Student: The target is a carrier domain-containing protein from Actinomycetes, with this sequence: MTEDDYATALVRYVGGELLPGDARDGLTDTTPLMESGLLDSLRVALLLTHIRDEFGLYVSPAKIDAHHFRDIRTIAAMLHGLALENETQGEPA

The starting nanobody, numbered sequentially and not by an antibody scheme, is: QLQLVESGGGLVQAGGSMRLSCAASRNIFFYEMGWHRQAPGKQRELVAKIVIERTKYADSVKGRFTISRDNTKNTVYLQMNSLKVEDTAVYYCAARRFNRKEYYWGQGTQVTVSS

Predicted structure:
Amino acid sequence: MTEDDYATALVRYVGGELLPGDARDGLTDTTPLMESGLLDSLRVALLLTHIRDEFGLYVSPAKIDAHHFRDIRTIAAMLHGLALENETQGEPA
Amino acid sequence: QLQLVESGGGLVQAGGSMRLSCAASRNIFFYEMGWHRQAPGKQRELVAKIVIERTKYADSVKGRFTISRDNTKNTVYLQMNSLKVEDTAVYYCAARRFNRKEYYWGQGTQVTVSS
């Protein structure tokens, strides 16, 4: 999966499952999520569960902060990097 | 577990068209979905795949085959146009969860292209 694949999937999930209907209109991969309050602690927890269940990726607690979760593009770049690290470290299937 | 059932195969004349369907037992949006084929005496080869919105095709089918999906029906399609005798094979639906190595396979559907 590419960074763009992660971004596309996250826009669909965040817009379709996490945000209320009026907040999801105009959602893009650069929409501020933490600064705007759109991504609160409950929604972060749901998002992390989605990432583990659907992408098979584990986000370290050290990366669970307003910087790494600023917007979907930033999250997608982080996930792409984690996936590459797992491939180079020989993560089991 | 994910179950995949192919349908739509059969006999078709060269130059004709055919659409294959693959019904999945659960939602497939977060799967890499694909079609593979195996001709007699040959190894199974990738024909087409779809990951999120990106598609990839084998060179031998580009411009003739189109992979698509309907997430509301949990179904993946392979539209095959301008069919050639060399397209004769058993066609298999395949699925893989993102960042995993294990494939789920359908039982296959025979496509026979006559001249």

Tutor: Every structure and binding outcome we discuss comes from computational prediction, not from measurement.

Student: Does F29Y make this nanobody a weaker binder of the target?

Tutor: Yes, it is predicted to be weaker. Phe29, in the binder's CDR1 loop, rests against the target's Ala9 and Arg12. Tyrosine adds only a hydroxyl, yet this design has no reliable placement on the target, so contacts cannot explain the loss. The starting design remains the parent.

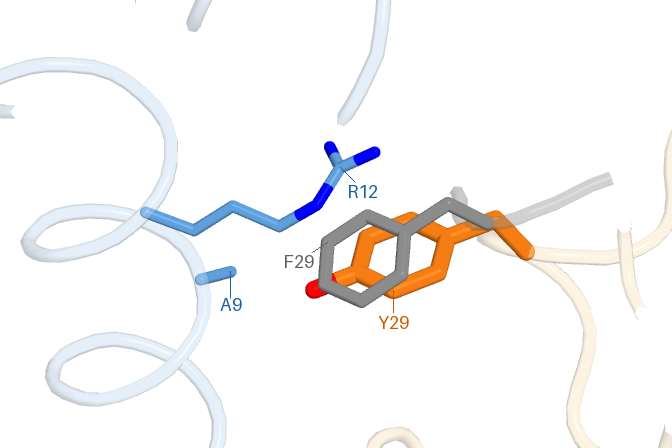
F29Y beside target Ala9 and Arg12, with the old side chain in gray, the new one in orange and target residues in blue. In every panel, a dashed line is a polar contact in that particular model; the text goes by what most predictions agree on, which may be fewer bonds.

Student: Weaker or stronger: the binder with R54T?

Tutor: Weaker, by prediction. Arg54 in CDR2 lies against the target's Asp5 and forms a salt bridge with it. Threonine is short and neutral, and losing that charge pair is probably why the bound arrangement becomes uncertain. Arginine stays.

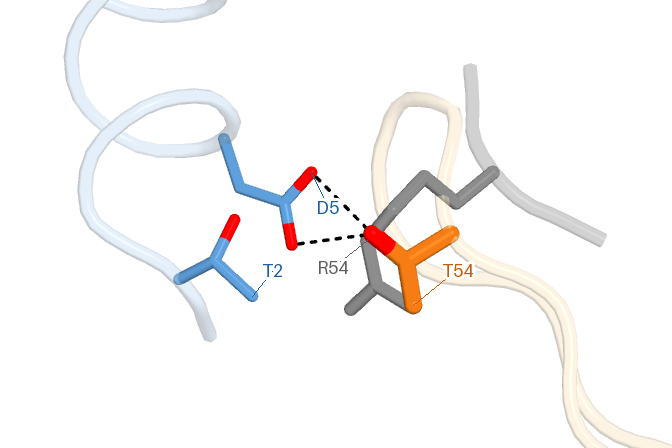
R54T near target Thr2 and Asp5.

Student: How would N99L change the binder's engagement with the target?

Tutor: It is expected to weaken engagement. Asn99 in CDR3 hydrogen bonds to the target's Tyr6 and to the backbone of its Phe55. Leucine is similar in size, but its side chain can make neither bond, which may be why no dependable complex emerges. The parent keeps asparagine.

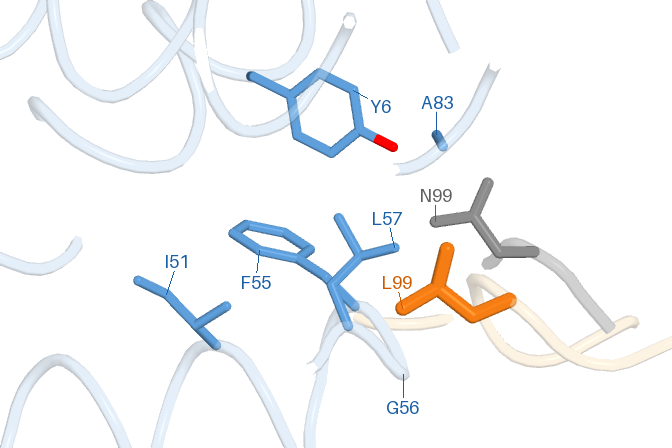
N99L laid onto the parent's pose, with target residues including Tyr6 and Phe55.

Student: Does R97V weaken binding?

Tutor: Yes, modelled binding is weaker. Arg97 in CDR3 hydrogen bonds to the backbone of target Asp53 and forms a salt bridge with target Glu54. With valine, the binder's position is unresolved, presumably because valine has neither the reach nor the charge for this acidic patch. The mutation is dropped.

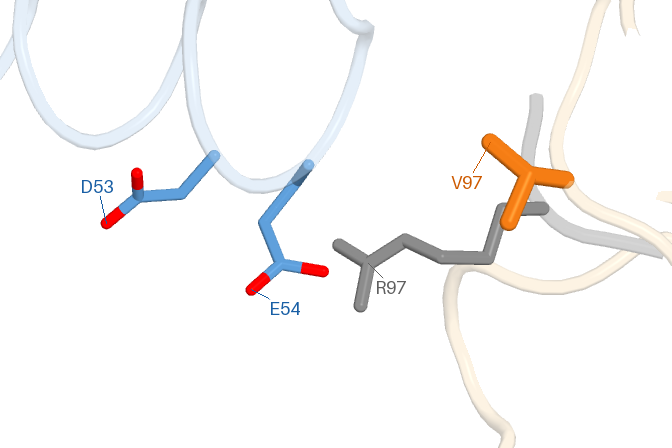
R97V laid onto the parent's pose, beside target Asp53 and Glu54.

Student: Is the binder with F30Y weaker or stronger?

Tutor: Stronger, in the prediction. Phe30 in CDR1 contacts the target's Ala9, His50 and Glu54. Tyr30 keeps the last two, trades Ala9 for target Phe55, and adds a hydrogen bond to His50. The site seems to suit a ring with a polar tip. This design becomes the parent.

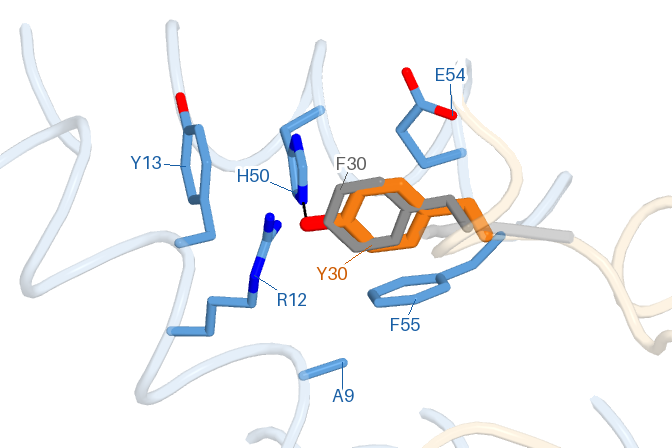
F30Y among target Ala9, His50, Glu54 and Phe55.

Student: How would F29Y change engagement on this parent?

Tutor: It strengthens predicted engagement. Tyr29 sits against target Ala9 and Arg12 just as phenylalanine does, so no new contact accounts for the gain. The same mutation hurts beside the binder's Phe30, which suggests that Tyr30 settles the loop in a way that accommodates it. A mutation's value can depend on its neighbors. Both tyrosines carry forward.

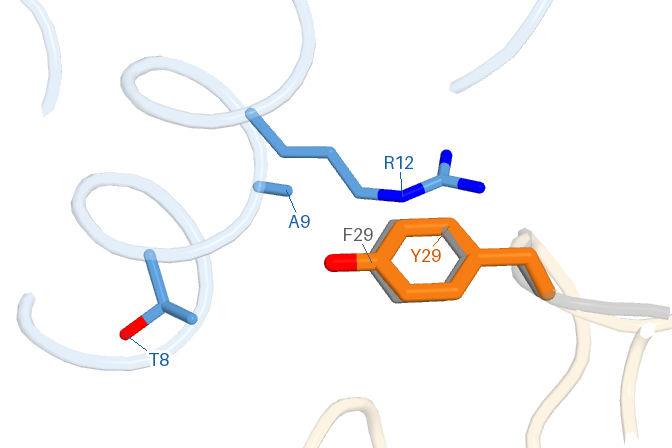
F29Y beside target Thr8, Ala9 and Arg12.

Student: Does I52Y make it a weaker binder?

Tutor: Yes, far weaker by prediction. Ile52 in CDR2 fits against Asp5 and Thr8 on a target helix. With tyrosine there is no trustworthy bound pose, perhaps because the ring is too bulky to sit so close to the helix. Isoleucine stays.

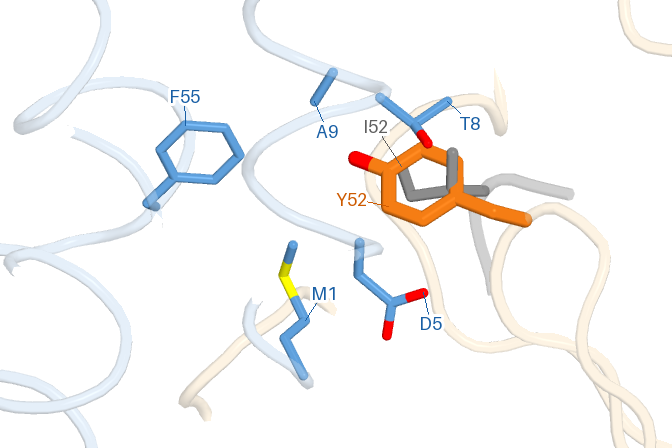
I52Y with target residues including Asp5, Thr8 and Ala9.

Student: Weaker or stronger with F98V?

Tutor: Neither, as computed binding is about the same. Phe98 in CDR3 touches the target's Met1 and Phe55, and so does valine, while the binder's Ile52 picks up contacts with target Met1 and Ala9. A smaller hydrophobic side chain seems sufficient, possibly helped by that extra packing. With no clear gain, the parent keeps Phe98.

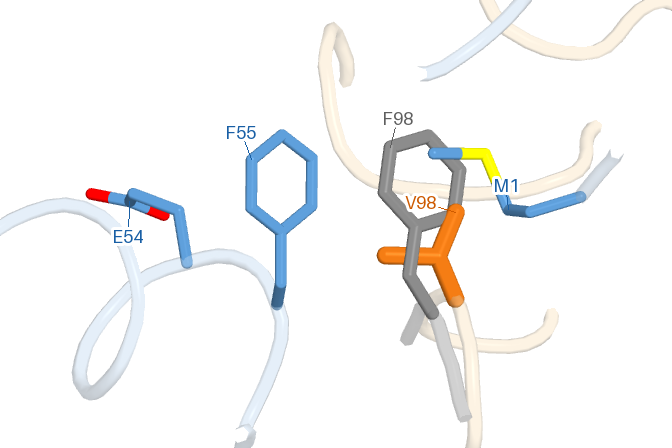
F98V near target Met1, Glu54 and Phe55.

Student: What would F98Y do to engagement?

Tutor: It is predicted to weaken it greatly. Tyr98 still meets target Met1 and Phe55, and the binder's Ile52 gains a contact with Met1, so the contacts do not explain the drop. One possibility is that a hydroxyl among these nonpolar groups sheds water without finding a hydrogen bond partner. Phe98 is retained.

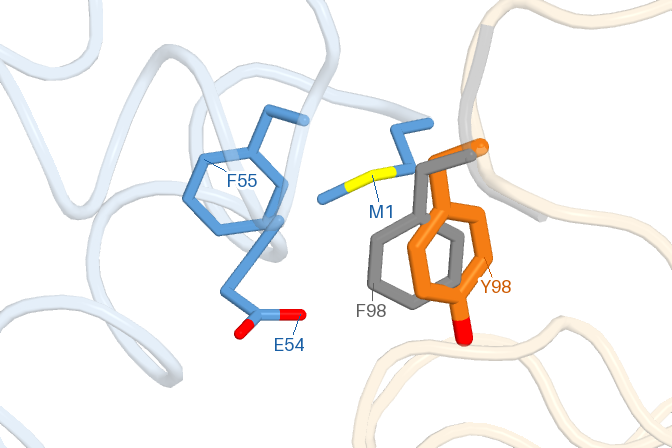
F98Y near target Met1, Glu54 and Phe55.

Student: Is the nanobody a weaker binder with I52L?

Tutor: Yes, much weaker in the model. Ile52 touches both Asp5 and Thr8 of the target, whereas leucine touches only Asp5. The two side chains are the same size but branch at different carbons, so shape appears to matter here beyond hydrophobicity alone. The parent is unchanged.

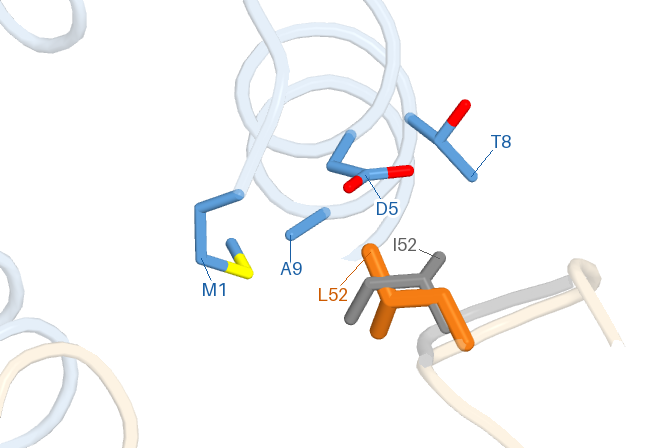
I52L beside target Met1, Asp5, Thr8 and Ala9.

Student: Weaker or stronger: the design with R97K?

Tutor: Stronger, as predicted. In this parent, Arg97 bonds to the backbone of target Asp53 but lacks the salt bridge seen in the starting design. Lysine keeps the backbone bond, lies against target Glu54 and pairs with its charge. The binder's Arg100 also gains hydrogen bonds to the backbones of both residues. The shorter cation may let CDR3 seat more closely. Lys97 joins the parent.

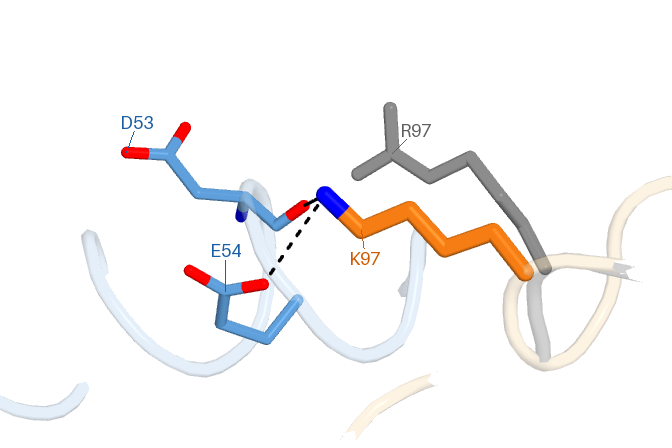
R97K beside target Asp53 and Glu54.

Student: How would R54Y change engagement with the target?

Tutor: It weakens modelled engagement sharply. Tyrosine cannot replace the salt bridge between the binder's Arg54 and target Asp5, and the design finds no convincing placement. Since threonine also fares poorly here, the missing charge is a likelier cause than size. Arg54 stays.

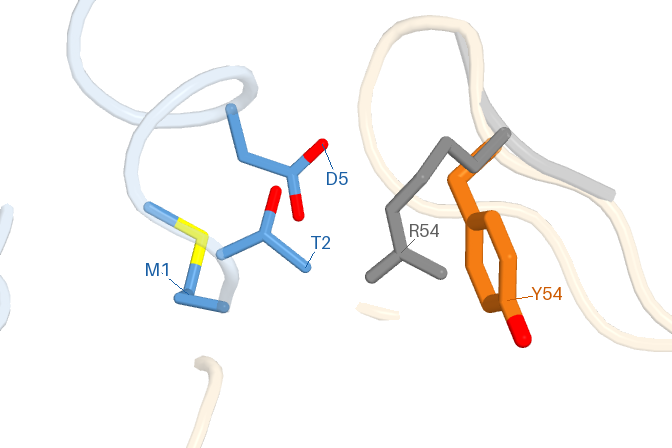
R54Y laid onto the parent's pose, near target Met1, Thr2 and Asp5.

Student: Does V51M make binding weaker?

Tutor: Yes, it is expected to. Val51 in CDR2 only grazes the target's Met1 and Asp5, while methionine makes fuller contact with Met1. That added contact does not explain a loss, though a long, flexible side chain may be costly to fix in place at the rim. Valine is kept.

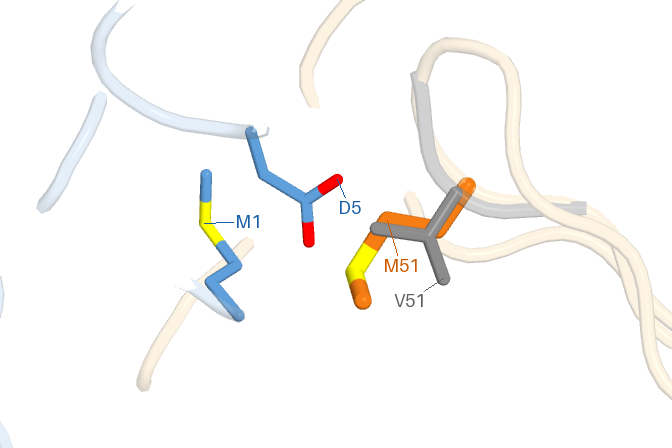
V51M near target Met1 and Asp5.

Student: Does Y29H leave the binder weaker or stronger?

Tutor: Far weaker, by prediction. Tyr29 covers target Ala9 and Arg12, but histidine keeps only Arg12. The binder's Glu53 gains a salt bridge with Arg12, which evidently does not compensate. The smaller, more polar ring probably covers this helix face less well. Tyr29 remains.

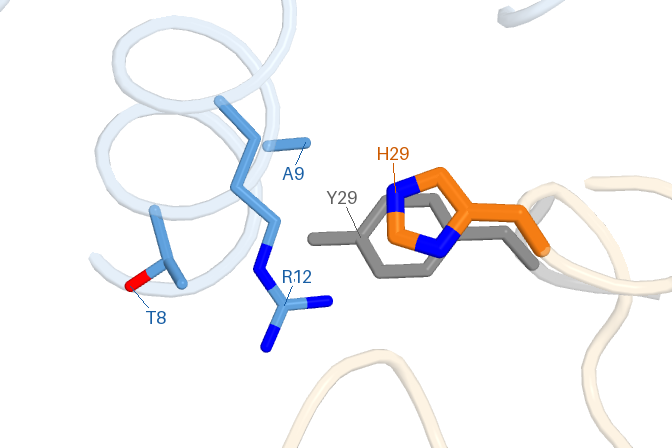
Y29H beside target Thr8, Ala9 and Arg12.

Student: How would engagement change with R54L?

Tutor: It is predicted to fall steeply. Leucine could mimic the nonpolar stem of the binder's Arg54, but not its salt bridge with target Asp5, and the complex becomes uncertain. This again points to the positive charge, and the parent keeps arginine.

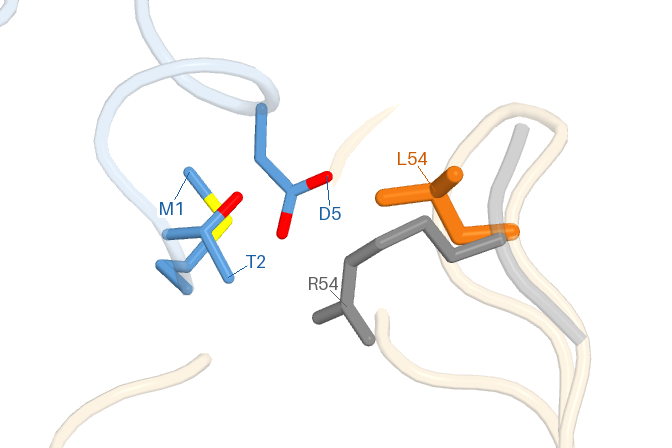
R54L laid onto the parent's pose, near target Met1, Thr2 and Asp5.

Student: With Lys97 in the parent, does I52Y make a weaker binder?

Tutor: Yes, computed binding is again far weaker. The fit of Ile52 against target Asp5 and Thr8 gives way to a poorly defined complex. The added contacts in CDR3 apparently cannot make up for a bulky ring in CDR2. Isoleucine is retained.

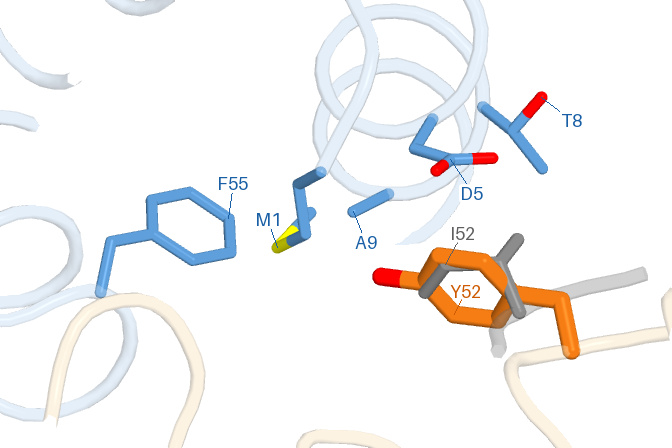
I52Y with target residues including Met1, Asp5 and Thr8.

Student: Weaker or stronger: the binder with K97D?

Tutor: Much weaker, in the prediction. Lys97 bonds to the backbone of target Asp53 and pairs with target Glu54. Aspartate would bring a negative charge toward these two acidic residues, and repulsion plausibly explains why the binder has no settled position. Lysine stays.

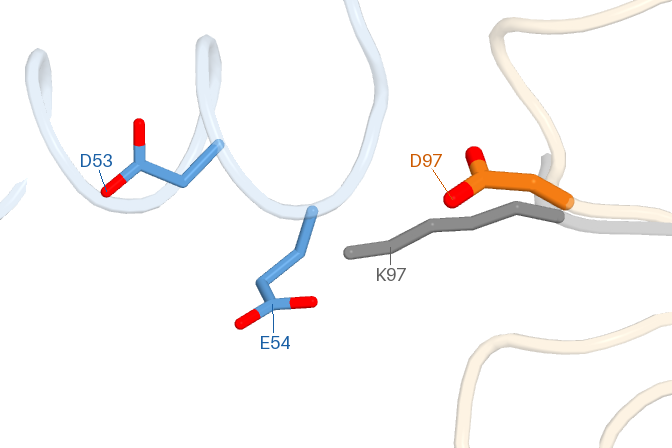
K97D laid onto the parent's pose, beside target Asp53 and Glu54.

Student: How would Y30W affect the binder's engagement?

Tutor: It greatly weakens predicted engagement. Tryptophan touches target His50, Glu54 and Phe55 as Tyr30 does, and adds Ala9, but the hydrogen bond to His50 disappears. The binder's Arg100 also loses its bonds to the backbones of target Asp53 and Glu54. The larger ring may nudge CDR3 out of place. The parent keeps Tyr30.

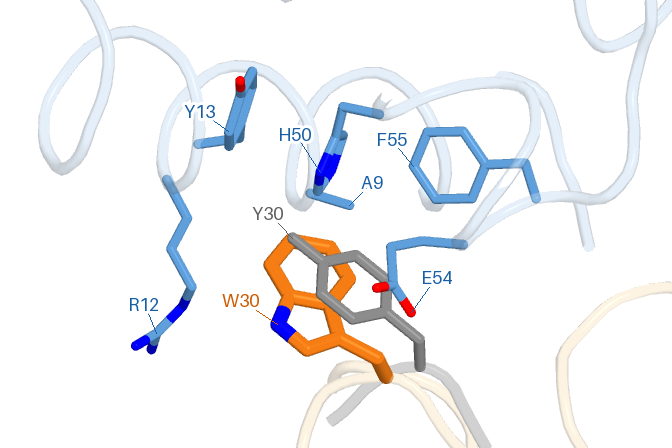
Y30W among target Ala9, His50, Glu54 and Phe55.

Student: Which design ranks best overall?

Tutor: The one with F29Y/F30Y/R97K, which is predicted to bind far better than the starting design. Its sequence is: QLQLVESGGGLVQAGGSMRLSCAASRNIYYYEMGWHRQAPGKQRELVAKIVIERTKYADSVKGRFTISRDNTKNTVYLQMNSLKVEDTAVYYCAARKFNRKEYYWGQGTQVTVSS

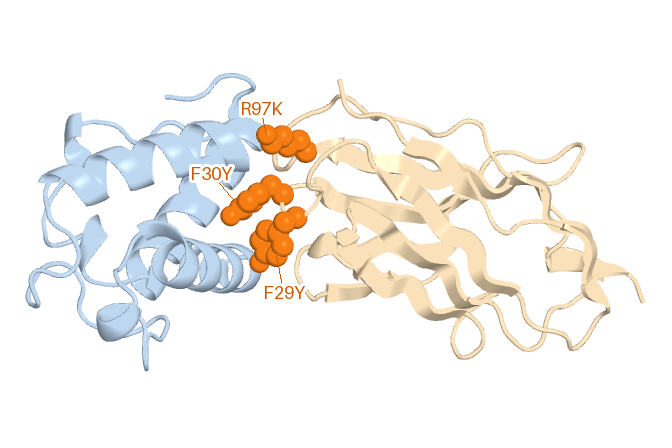
The whole complex, with the target in pale blue, the binder in pale orange and the F29Y/F30Y/R97K side chains as orange spheres.

Student: What does this target want from a binder?

Tutor: The predictions favor positive charges facing two acidic sites: the binder's Arg54 at target Asp5, and its Lys97 at target Asp53 and Glu54. In CDR1 they favor Tyr30, which hydrogen bonds to target His50, and, once that is present, Tyr29 over target Ala9 and Arg12.

They also favor isoleucine at binder position 52, against target Asp5 and Thr8, and a nonpolar phenylalanine or valine at 98, against target Met1 and Phe55. The binder's Asn99 and Arg100 supply hydrogen bonds to the target's backbone, with Asn99 also reaching target Tyr6.

On the binder, the predictions argue against neutral residues at 54, valine or aspartate at 97, leucine at 99 and a hydroxyl at 98. They also disfavor changes that seem to disturb a close fit: histidine at 29, tryptophan at 30, methionine at 51, and leucine or tyrosine at 52.